# Shaping a minibinder for a DUF305 helix

A lone tryptophan stands out on an alanine-rich helix of the target, a DUF305 domain-containing protein from Comamonadaceae. The binder is a helical miniprotein of 85 residues.

Target sequence: MSTPTCTASNAAYAQANAKMHQDMAVPLTGDADVDFLAGMIPHHQGAVDMAEVVLKYGKDPKVKKLAQDIVAAQKKEIAIMQAWLAEKKASK

Starting binder: SADDRATLEELLETYKRVKGRMSDEDERKFLENMMYVFKVAAKKADPEDRPFLKRLLRQLKDAMPPPDPGAEAYREAEEALRELD

Structure prediction before any mutation:
């Protein structure tokens, strides 16, 4: 092993990626609107989780500023998608 | 802005319609993200939007179940209301 492959940020990125793919692997219902919402929510959460990794461990202020903007935008979209998905589930 | 106001209103009205019909975990996650959106809007609020945001935050606080030892969204709504005063 010529270089460490298991830094704290490496572990955090790997964990965020694994969780995203696990949570996106839900069974499809055949309702394209429901399936889009159910898959895009964990996809966006993965982006938020990765942005939070660079906010914690990163050093470049331009990258960290972009990560903050990603968190704000993606959490807004997650809230919207959660609202629509919840309403669809309640009506059925 | 007008788009932000419409988004906040839709989120709140949807919550009112679906509260009690979500799992506890789904409701917690929804409230966490909704409060984040409200907090960002409160920090950026023009003076003309402050009465609107305050009204919506009060409606959200009133719609949530009584606080328990983990009701972070309820405490966040109270904090956001103080910031708008």
């Amino acid at each position: 092993m010529s270089t460490p492959t298991c830094t704290a940020s490496n572990a955090a990125y790997a964990q965020a990626n694994a969780k995203m793919h696990q949570d996106m692997a839900v069974p499809l219902t055949g309702d394209a609107d429901v399936d889009f919402l159910a898959g895009m929510i964990p996809h966006h959460q993965g982006a938020v989780d990765m942005a939070e990794v660079v906010l914690k461990y990163g050093k470049d202020p331009k990258v960290k500023k972009l990560a903050q903007d990603i968190v704000a935008a993606q959490k807004k979209e997650i809230a919207i998608m959660q609202a629509w998905l919840a309403e669809k589930k309640a009506s059925k | 802005s007008a788009d932000d106001r419409a988004t906040l209103e839709e989120l709140l009205e949807t919550y009112k319609r679906v509260k009690g019909r979500m799992s506890d975990e789904d409701e917690r996650k929804f409230l966490e993200n909704m409060m984040y959106v409200f907090k960002v809007a409160a920090k950026k609020a023009d003076p003309e939007d402050r009465p609107f945001l305050k009204r919506l935050l009060r409606q959200l606080k009133d719609a949530m179940p009584p606080p328990d030892p983990g009701a972070e969204a309820y405490r966040e709504a109270e904090e956001a209301l103080r910031e708008l005063d």

The structures here are computed, so every effect on binding is a prediction, not a measurement. Each trial edits the working design, the best binder so far, and is compared with it. Residues belong to the binder unless marked as the target's.

## Glutamate 10 to leucine, threonine 14 to isoleucine, lysine 29 to alanine

Do these edits leave the target bound more firmly? No, about as firmly, the prediction says, and they are set aside.

In helix 1, Leu10 gives up Glu10's hydrogen bond to target Trp84, while Ile14 covers target Ala83 as threonine does. In helix 2, position 29 only grazes target Gln82 either way. A new salt bridge from Asp3 to target Lys76 may offset the lost bond.

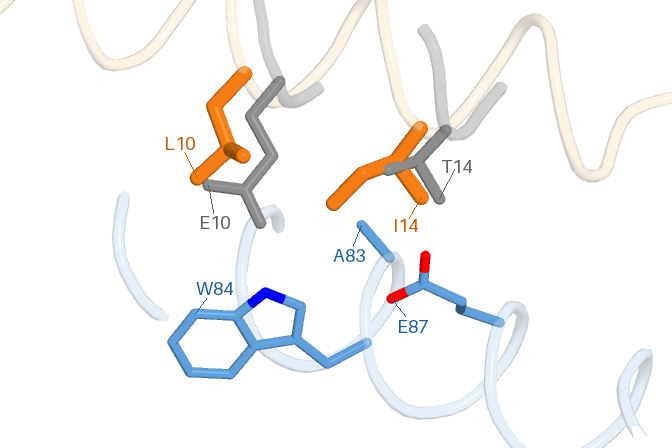
Threonine 14 to isoleucine and glutamate 10 to leucine near Ala83, Trp84 and Glu87, with old side chains gray, new ones orange and target residues blue. Only one of the repeated predictions is pictured each time, with dashes for its possible hydrogen bonds; the description keeps to bonds found in a majority of the models.

## Leucine 11 to valine, arginine 21 to lysine, valine 37 to leucine

What is the verdict on this set? Detrimental, as modelled.

Val11 in helix 1 still meets target Ala79 and Ile80, and Leu37 in helix 2 still meets target Lys76. However, Lys21 in the loop between them hardly reaches target Ala90, where arginine rests, and Asn33 leaves target Ala79. Looser packing is a plausible cause.

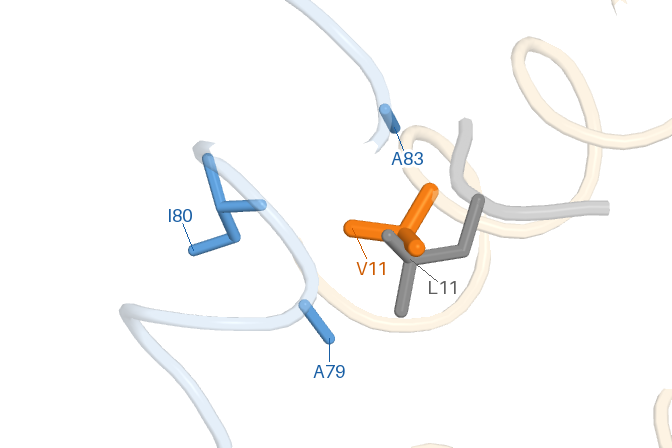
Leucine 11 to valine beside target Ala79, Ile80 and Ala83.

## Aspartate 4 to alanine, phenylalanine 30 to tyrosine, tyrosine 36 to glutamate

How should these edits affect complex formation? It is predicted to be disfavoured.

No reliable placement emerges, so the explanation is tentative. Alanine cannot keep Asp4's salt bridge to target Lys76. In helix 2, Tyr30 adds a hydroxyl to the ring lying against target Gln82 and Ala83, and Glu36 replaces the ring covering target Val71, Ala72 and Lys75.

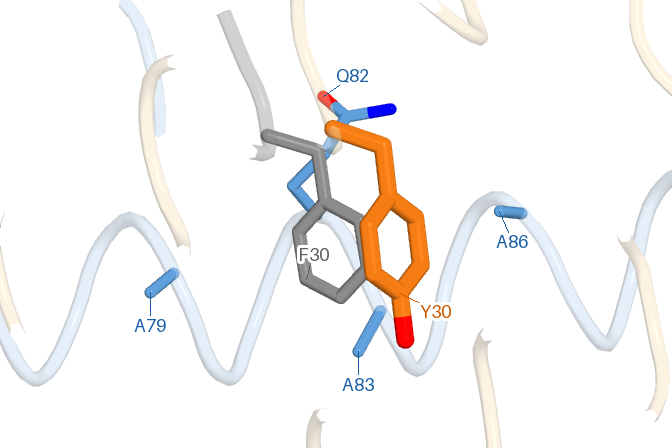
Phenylalanine 30 to tyrosine near target Ala79, Gln82, Ala83 and Ala86.

## Valine 18 to methionine, methionine 22 to histidine, lysine 29 to arginine

Will these edits let the binder engage the target more strongly? No, less strongly, by prediction.

The variant's position is uncertain. Val18 in helix 1 and Met22 in the loop share target Ala86 in the working design. A longer side chain and a polar ring may fit that small methyl group poorly.

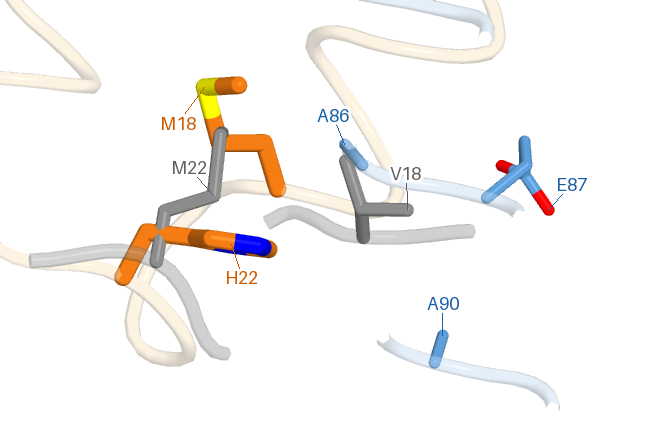
Valine 18 to methionine and methionine 22 to histidine near target Ala86, Glu87 and Ala90.

## Asparagine 33 to valine, valine 37 to methionine

Does this variant show enhanced affinity? No, predicted affinity is greatly diminished.

Asn33 in helix 2 lies against target Ala79 and hydrogen-bonds to target Gln82, which valine cannot do. Methionine adds length where Val37 meets target Lys76. Either could matter, as the model finds no convincing arrangement.

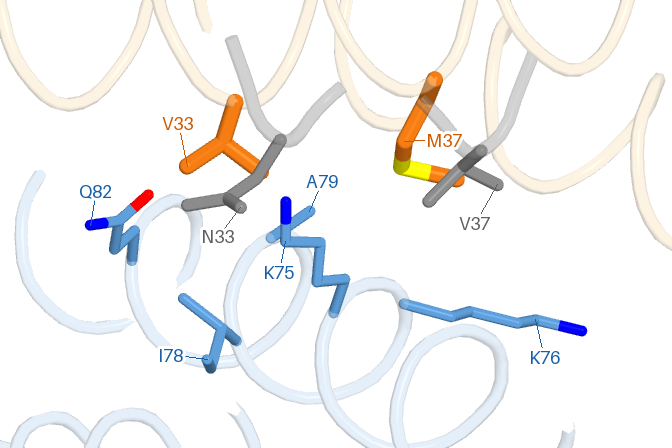
Asparagine 33 to valine and valine 37 to methionine near target Lys75, Lys76, Ala79 and Gln82.

## Arginine 17 to glutamine, valine 18 to tyrosine, arginine 21 to leucine

Is the target held more firmly after these edits? No, far less firmly in the model.

Glutamine lacks the charge for Arg17's salt bridge to target Glu87. Tyrosine may crowd Val18's place against target Ala86 and Glu87, and leucine shortens the reach toward target Ala90. Without a trustworthy complex, these remain inferences.

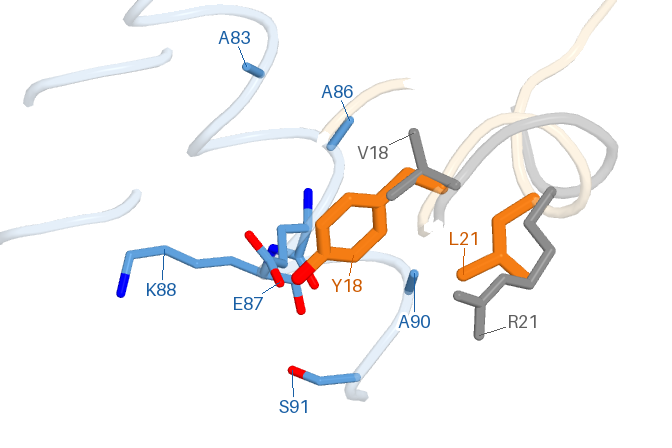
Valine 18 to tyrosine and arginine 21 to leucine, laid onto the earlier design's pose near target Ala86, Glu87 and Ala90.

## Arginine 17 to tyrosine, methionine 22 to glutamate

What is the verdict on this pair? Strongly detrimental to predicted binding.

The docking is unresolved. Target Glu87 again loses its positive partner in helix 1, and an acid replaces the nonpolar cover over target Ala86. Together these may leave negative charge unbalanced.

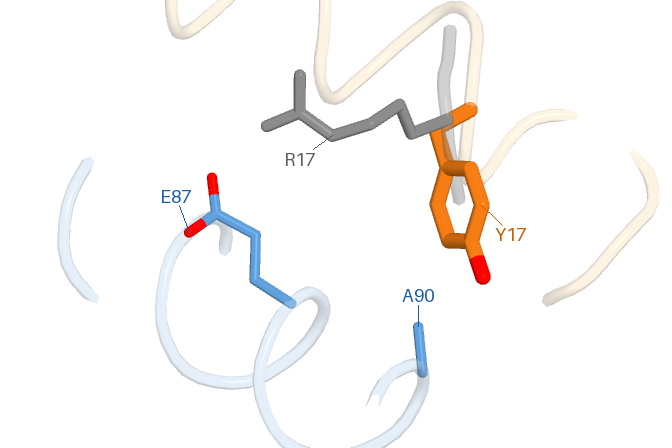
Arginine 17 to tyrosine near target Glu87 and Ala90.

## Glutamate 10 to lysine, leucine 11 to lysine, arginine 21 to glutamine

What happens to complex formation here? The model disfavours it.

No dependable pose results. Lys11 puts a charge where leucine covers target Ala79 and Ile80, probably a costly place to bury one. The edits also replace the partners of target Trp84 and Ala90.

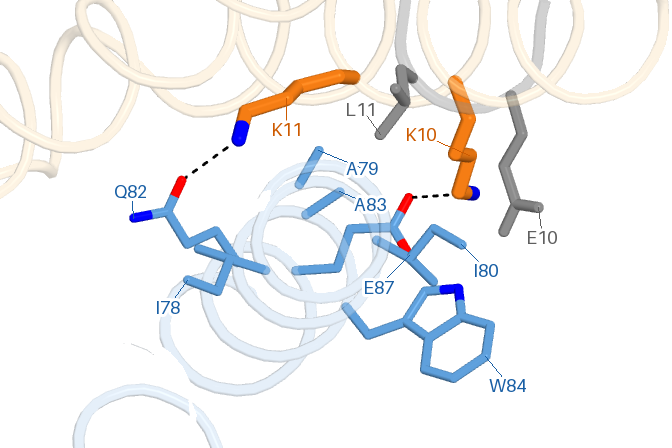
Leucine 11 to lysine and glutamate 10 to lysine near target Ala79, Ile80 and Trp84.

## Phenylalanine 30 to leucine, alanine 80 to isoleucine

Will this pair strengthen engagement? Yes, it is predicted to, and both edits enter the working design.

Leu30 keeps target Ala83 and trades target Gln82 for Ala79, while Thr14 gains contact with target Glu87. Leucine may nestle among the alanines better than a rigid ring. The binder's position 80, in helix 4, makes no lasting target contact before or after, though it could contribute through the fold.

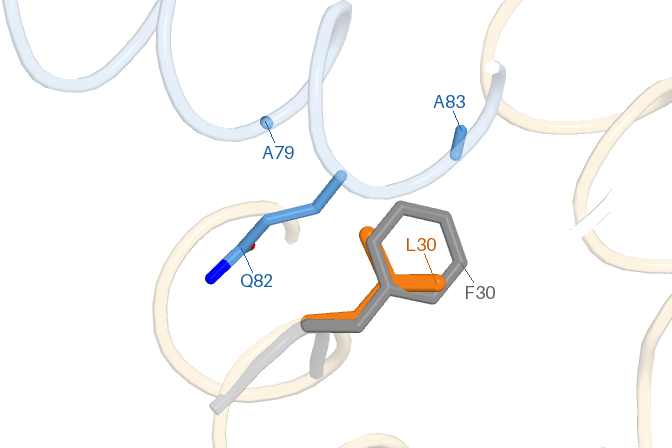
Phenylalanine 30 to leucine beside target Ala79, Gln82 and Ala83.

## Threonine 14 to isoleucine, lysine 29 to alanine, valine 40 to isoleucine

Is affinity enhanced over the working design? Yes, as computed, and all three carry forward.

Ile14 keeps threonine's contacts with target Ala83 and Glu87, offering a more hydrophobic surface. Ala29 still only brushes target Gln82, and position 40 in helix 2 still lacks a steady partner. The contacts leave the gain unexplained. The first two edits also appear in the neutral opening trial, so context seems to matter.

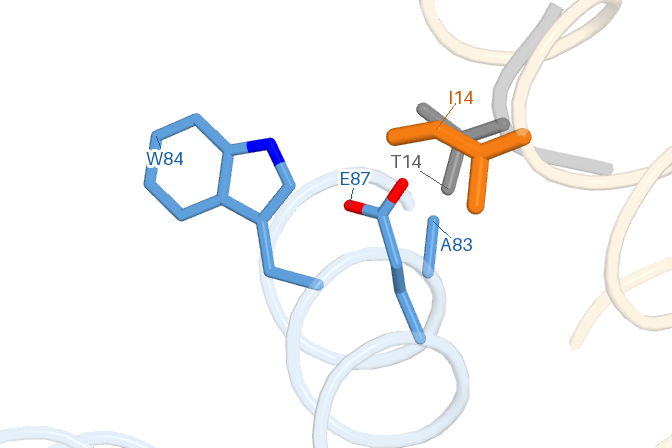
Threonine 14 to isoleucine near target Ala83, Trp84 and Glu87.

## Glutamate 10 to aspartate, methionine 22 to asparagine, alanine 29 to valine

Do these edits give a firmer hold? No, the predicted hold is much weaker.

The shorter Asp10 loses target Trp84, Leu30 shifts from target Ala79 to Gln82, and Val29 stays marginal. Asn22 keeps contact with target Ala86 and hydrogen-bonds to its backbone, while Asp26 pairs with target Lys89. These new polar contacts apparently cannot compensate.

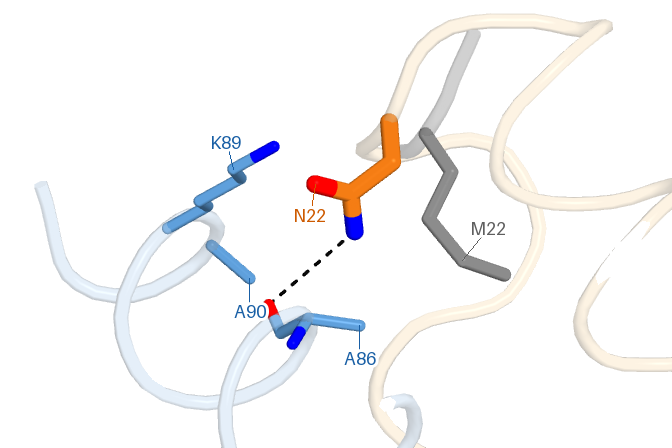
Methionine 22 to asparagine near target Ala86, Lys89 and Ala90.

## Valine 18 to phenylalanine, leucine 30 to methionine, asparagine 33 to glutamine

How do these edits rate? Highly detrimental, by prediction.

Each lengthens a side chain facing a target alanine: Ala86 for position 18, Ala79 and Ala83 for 30, and Ala79 for 33. The extra reach might prop the helices apart, although the modelled placement is too uncertain to tell.

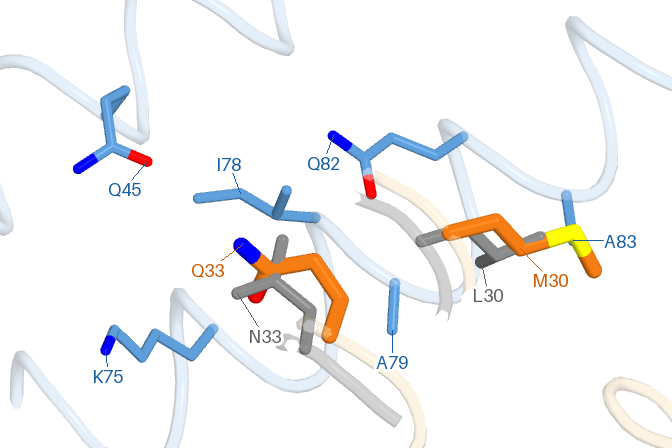
Asparagine 33 to glutamine and leucine 30 to methionine near target Ala79, Gln82 and Ala83.

## Threonine 7 to lysine, leucine 11 to methionine, leucine 30 to alanine

What effect is expected on complex formation? It is predicted to be heavily disfavoured.

The binder finds no clear seat. Thr7 in helix 1 rests against target Lys76 and Ile80, so lysine there risks repulsion. Met11 reshapes the neighbouring patch, and Ala30 probably leaves a gap over target Ala79 and Ala83.

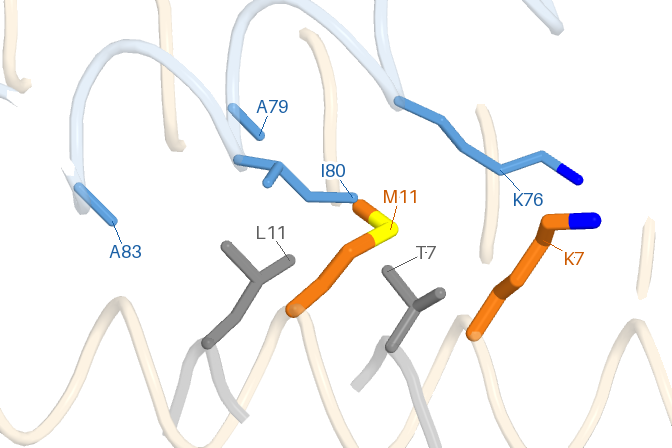
Leucine 11 to methionine and threonine 7 to lysine near target Lys76, Ala79 and Ile80.

## Asparagine 33 to serine, tyrosine 36 to aspartate, leucine 56 to arginine

Will the binder now engage more strongly? Yes, according to the model, and all three are kept.

The smaller Ser33 preserves both the contact with target Ala79 and the hydrogen bond to target Gln82. Asp36 gives up target Val71 and Ala72 but forms a salt bridge with target Lys75. Ile40 now reaches target Ala72, Asp26 pairs with target Lys89, and Leu30 moves from target Ala79 to Gln82. Position 56 in helix 3 has no steady target contact either way.

Charge pairing may help, but the earlier set containing Glu36 fares worse, so an acid here guarantees nothing.

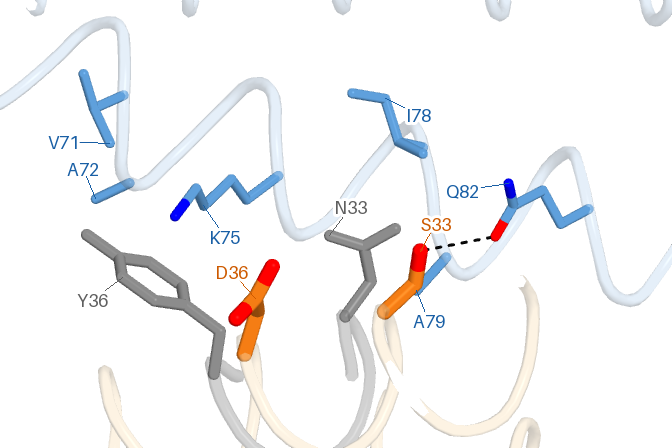
Asparagine 33 to serine and tyrosine 36 to aspartate near target Ala72, Lys75, Ala79 and Gln82.

## Glutamate 10 to arginine, leucine 11 to isoleucine

Does this variant have higher affinity? No, its computed affinity is lower.

Ile11 adds target Ala83 to leucine's contacts, but Arg10 loses the bond to target Trp84. Ser33 also loses its bond to target Gln82, and Val18 slides from target Ala86 to Ala90, suggesting a less favourable seating.

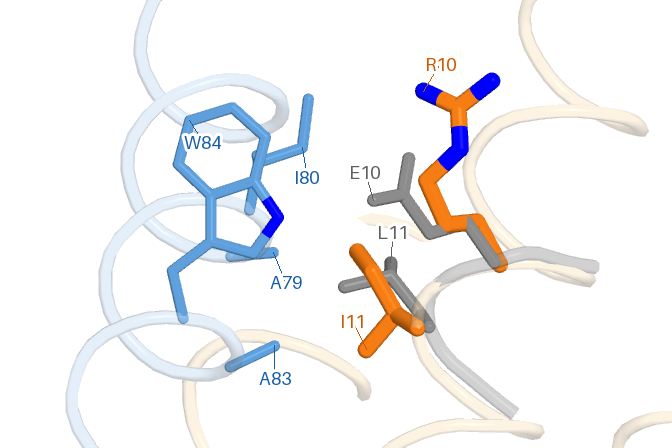
Leucine 11 to isoleucine and glutamate 10 to arginine near target Ala79, Ile80, Ala83 and Trp84.

## Leucine 11 to tyrosine, serine 33 to valine, valine 37 to glutamate

Is the target bound more firmly with this set? No, it is modelled as bound far less firmly.

No credible complex forms in the prediction. Tyrosine may be too bulky against target Ala79 and Ile80, and Val33 cannot hydrogen-bond to target Gln82. Glu37 puts a charge where valine skims target Lys75, Lys76 and Ala79, and the nearby lysines do not rescue the variant.

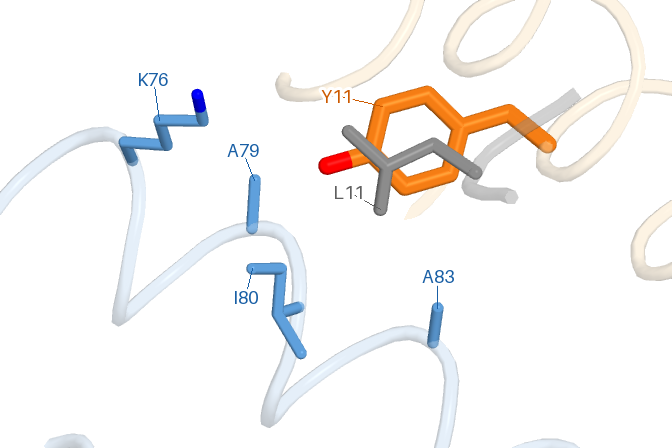
Leucine 11 to tyrosine near target Lys76, Ala79, Ile80 and Ala83.

## Isoleucine 14 to asparagine, serine 33 to threonine, isoleucine 40 to methionine

What is the verdict here? Detrimental, as predicted.

Thr33 keeps serine's contacts and adds target Lys75 and Ile78, while Met40 adds target Val71. In helix 1, however, Asn14 loses target Glu87, Thr7 leaves target Ile80, and Glu10's bond to target Trp84 breaks. Helix 2 may gain at the expense of helix 1.

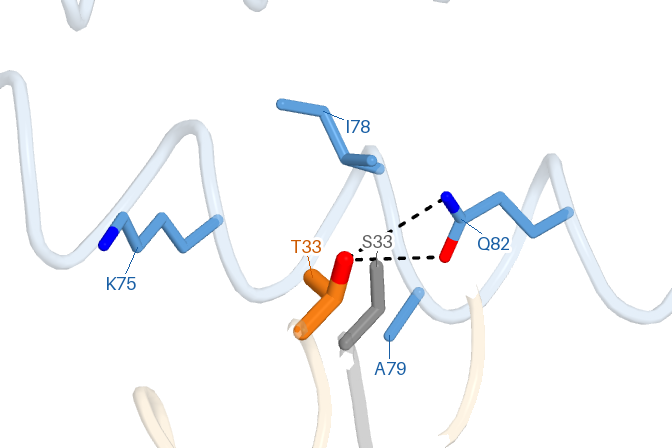
Serine 33 to threonine near target Lys75, Ile78, Ala79 and Gln82.

## Threonine 7 to isoleucine, phenylalanine 52 to tryptophan, aspartate 68 to glycine

How should complex formation respond? It is predicted to be favoured, and these edits join the working design.

Like threonine, Ile7 lies against target Ile80 and Lys76, but being nonpolar it may better suit the isoleucine and the lysine's hydrocarbon stem. Position 52 in helix 3 and position 68 in a loop make no steady target contact, though indirect effects are possible. The gain comes despite Lys44 approaching the like-charged target Lys76.

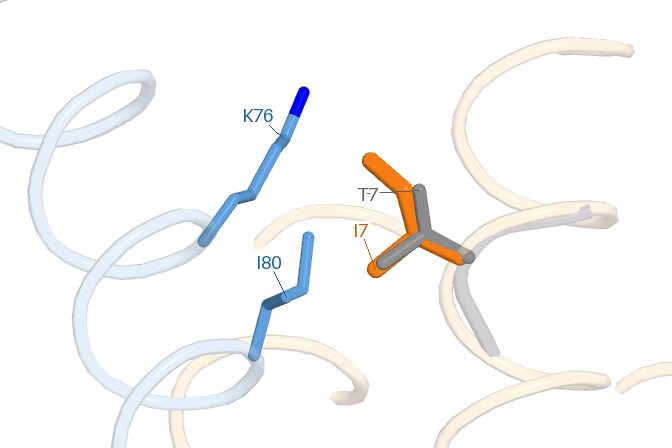
Threonine 7 to isoleucine beside target Lys76 and Ile80.

## Glutamate 10 to histidine, valine 37 to lysine

Will this pair make engagement stronger? No, predicted engagement is far weaker.

The binder's placement becomes doubtful. Histidine replaces the acid bonded to target Trp84, and Lys37 brings positive charge to where valine touches target Lys76. Repulsion is plausible but is not tested alone.

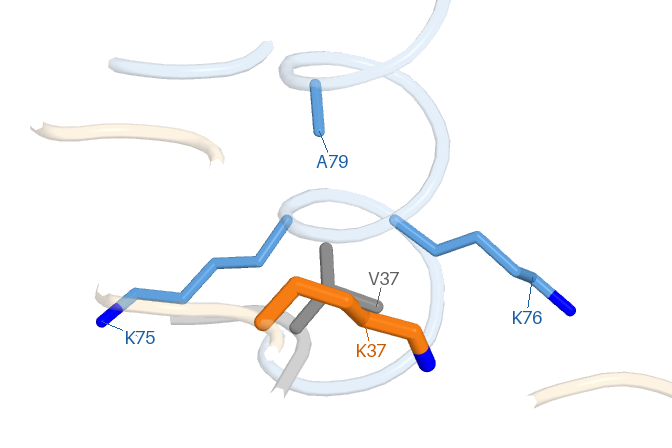
Valine 37 to lysine near target Lys75, Lys76 and Ala79.

## The resulting design

The best design is the one reached with Ile7, Trp52 and Gly68, which retains Ile14, Ala29, Leu30, Ser33, Asp36, Ile40, Arg56 and Ile80. It is predicted to bind far better than the start, with a confidently modelled interface.

Final binder: SADDRAILEELLEIYKRVKGRMSDEDERALLESMMDVFKIAAKKADPEDRPWLKRRLRQLKDAMPPPGPGAEAYREAEEILRELD

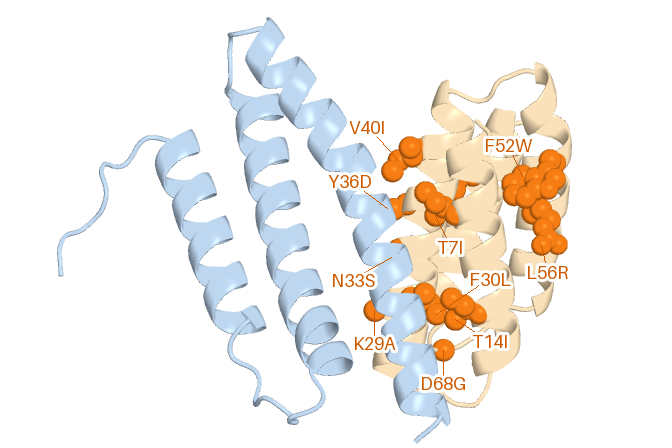
The final complex, with the target pale blue, the binder pale orange and side chains that differ from the start as orange spheres.

## What this target wants

The predictions favour two binder helices laid along the target helix, with aliphatic side chains at the centre. Ile7 and Leu11 cover target Ile80, Ile14 and Leu30 cover target Ala83, and Val18 and Met22 cover target Ala86. Val37 and Ile40 lie against target Lys76. A small Ser33 fits beside target Ala79, although its hydrogen bond to target Gln82 is absent from the final model.

Around this centre they favour complementary polar groups: Asp4, Asp26 and Asp36 for target Lys76, Lys89 and Lys75 respectively, Arg17 for target Glu87, and Arg21 for the backbone of target Ala90. Glu10 bonds to target Trp84, though one variant does about as well without that bond.

They disfavour sets that put bulk at 11 or 18, charge at 11 or 37, lysine at 7, or polar residues at 22, and sets that remove Arg17. Because every trial combines edits, each preference for a single position remains an inference.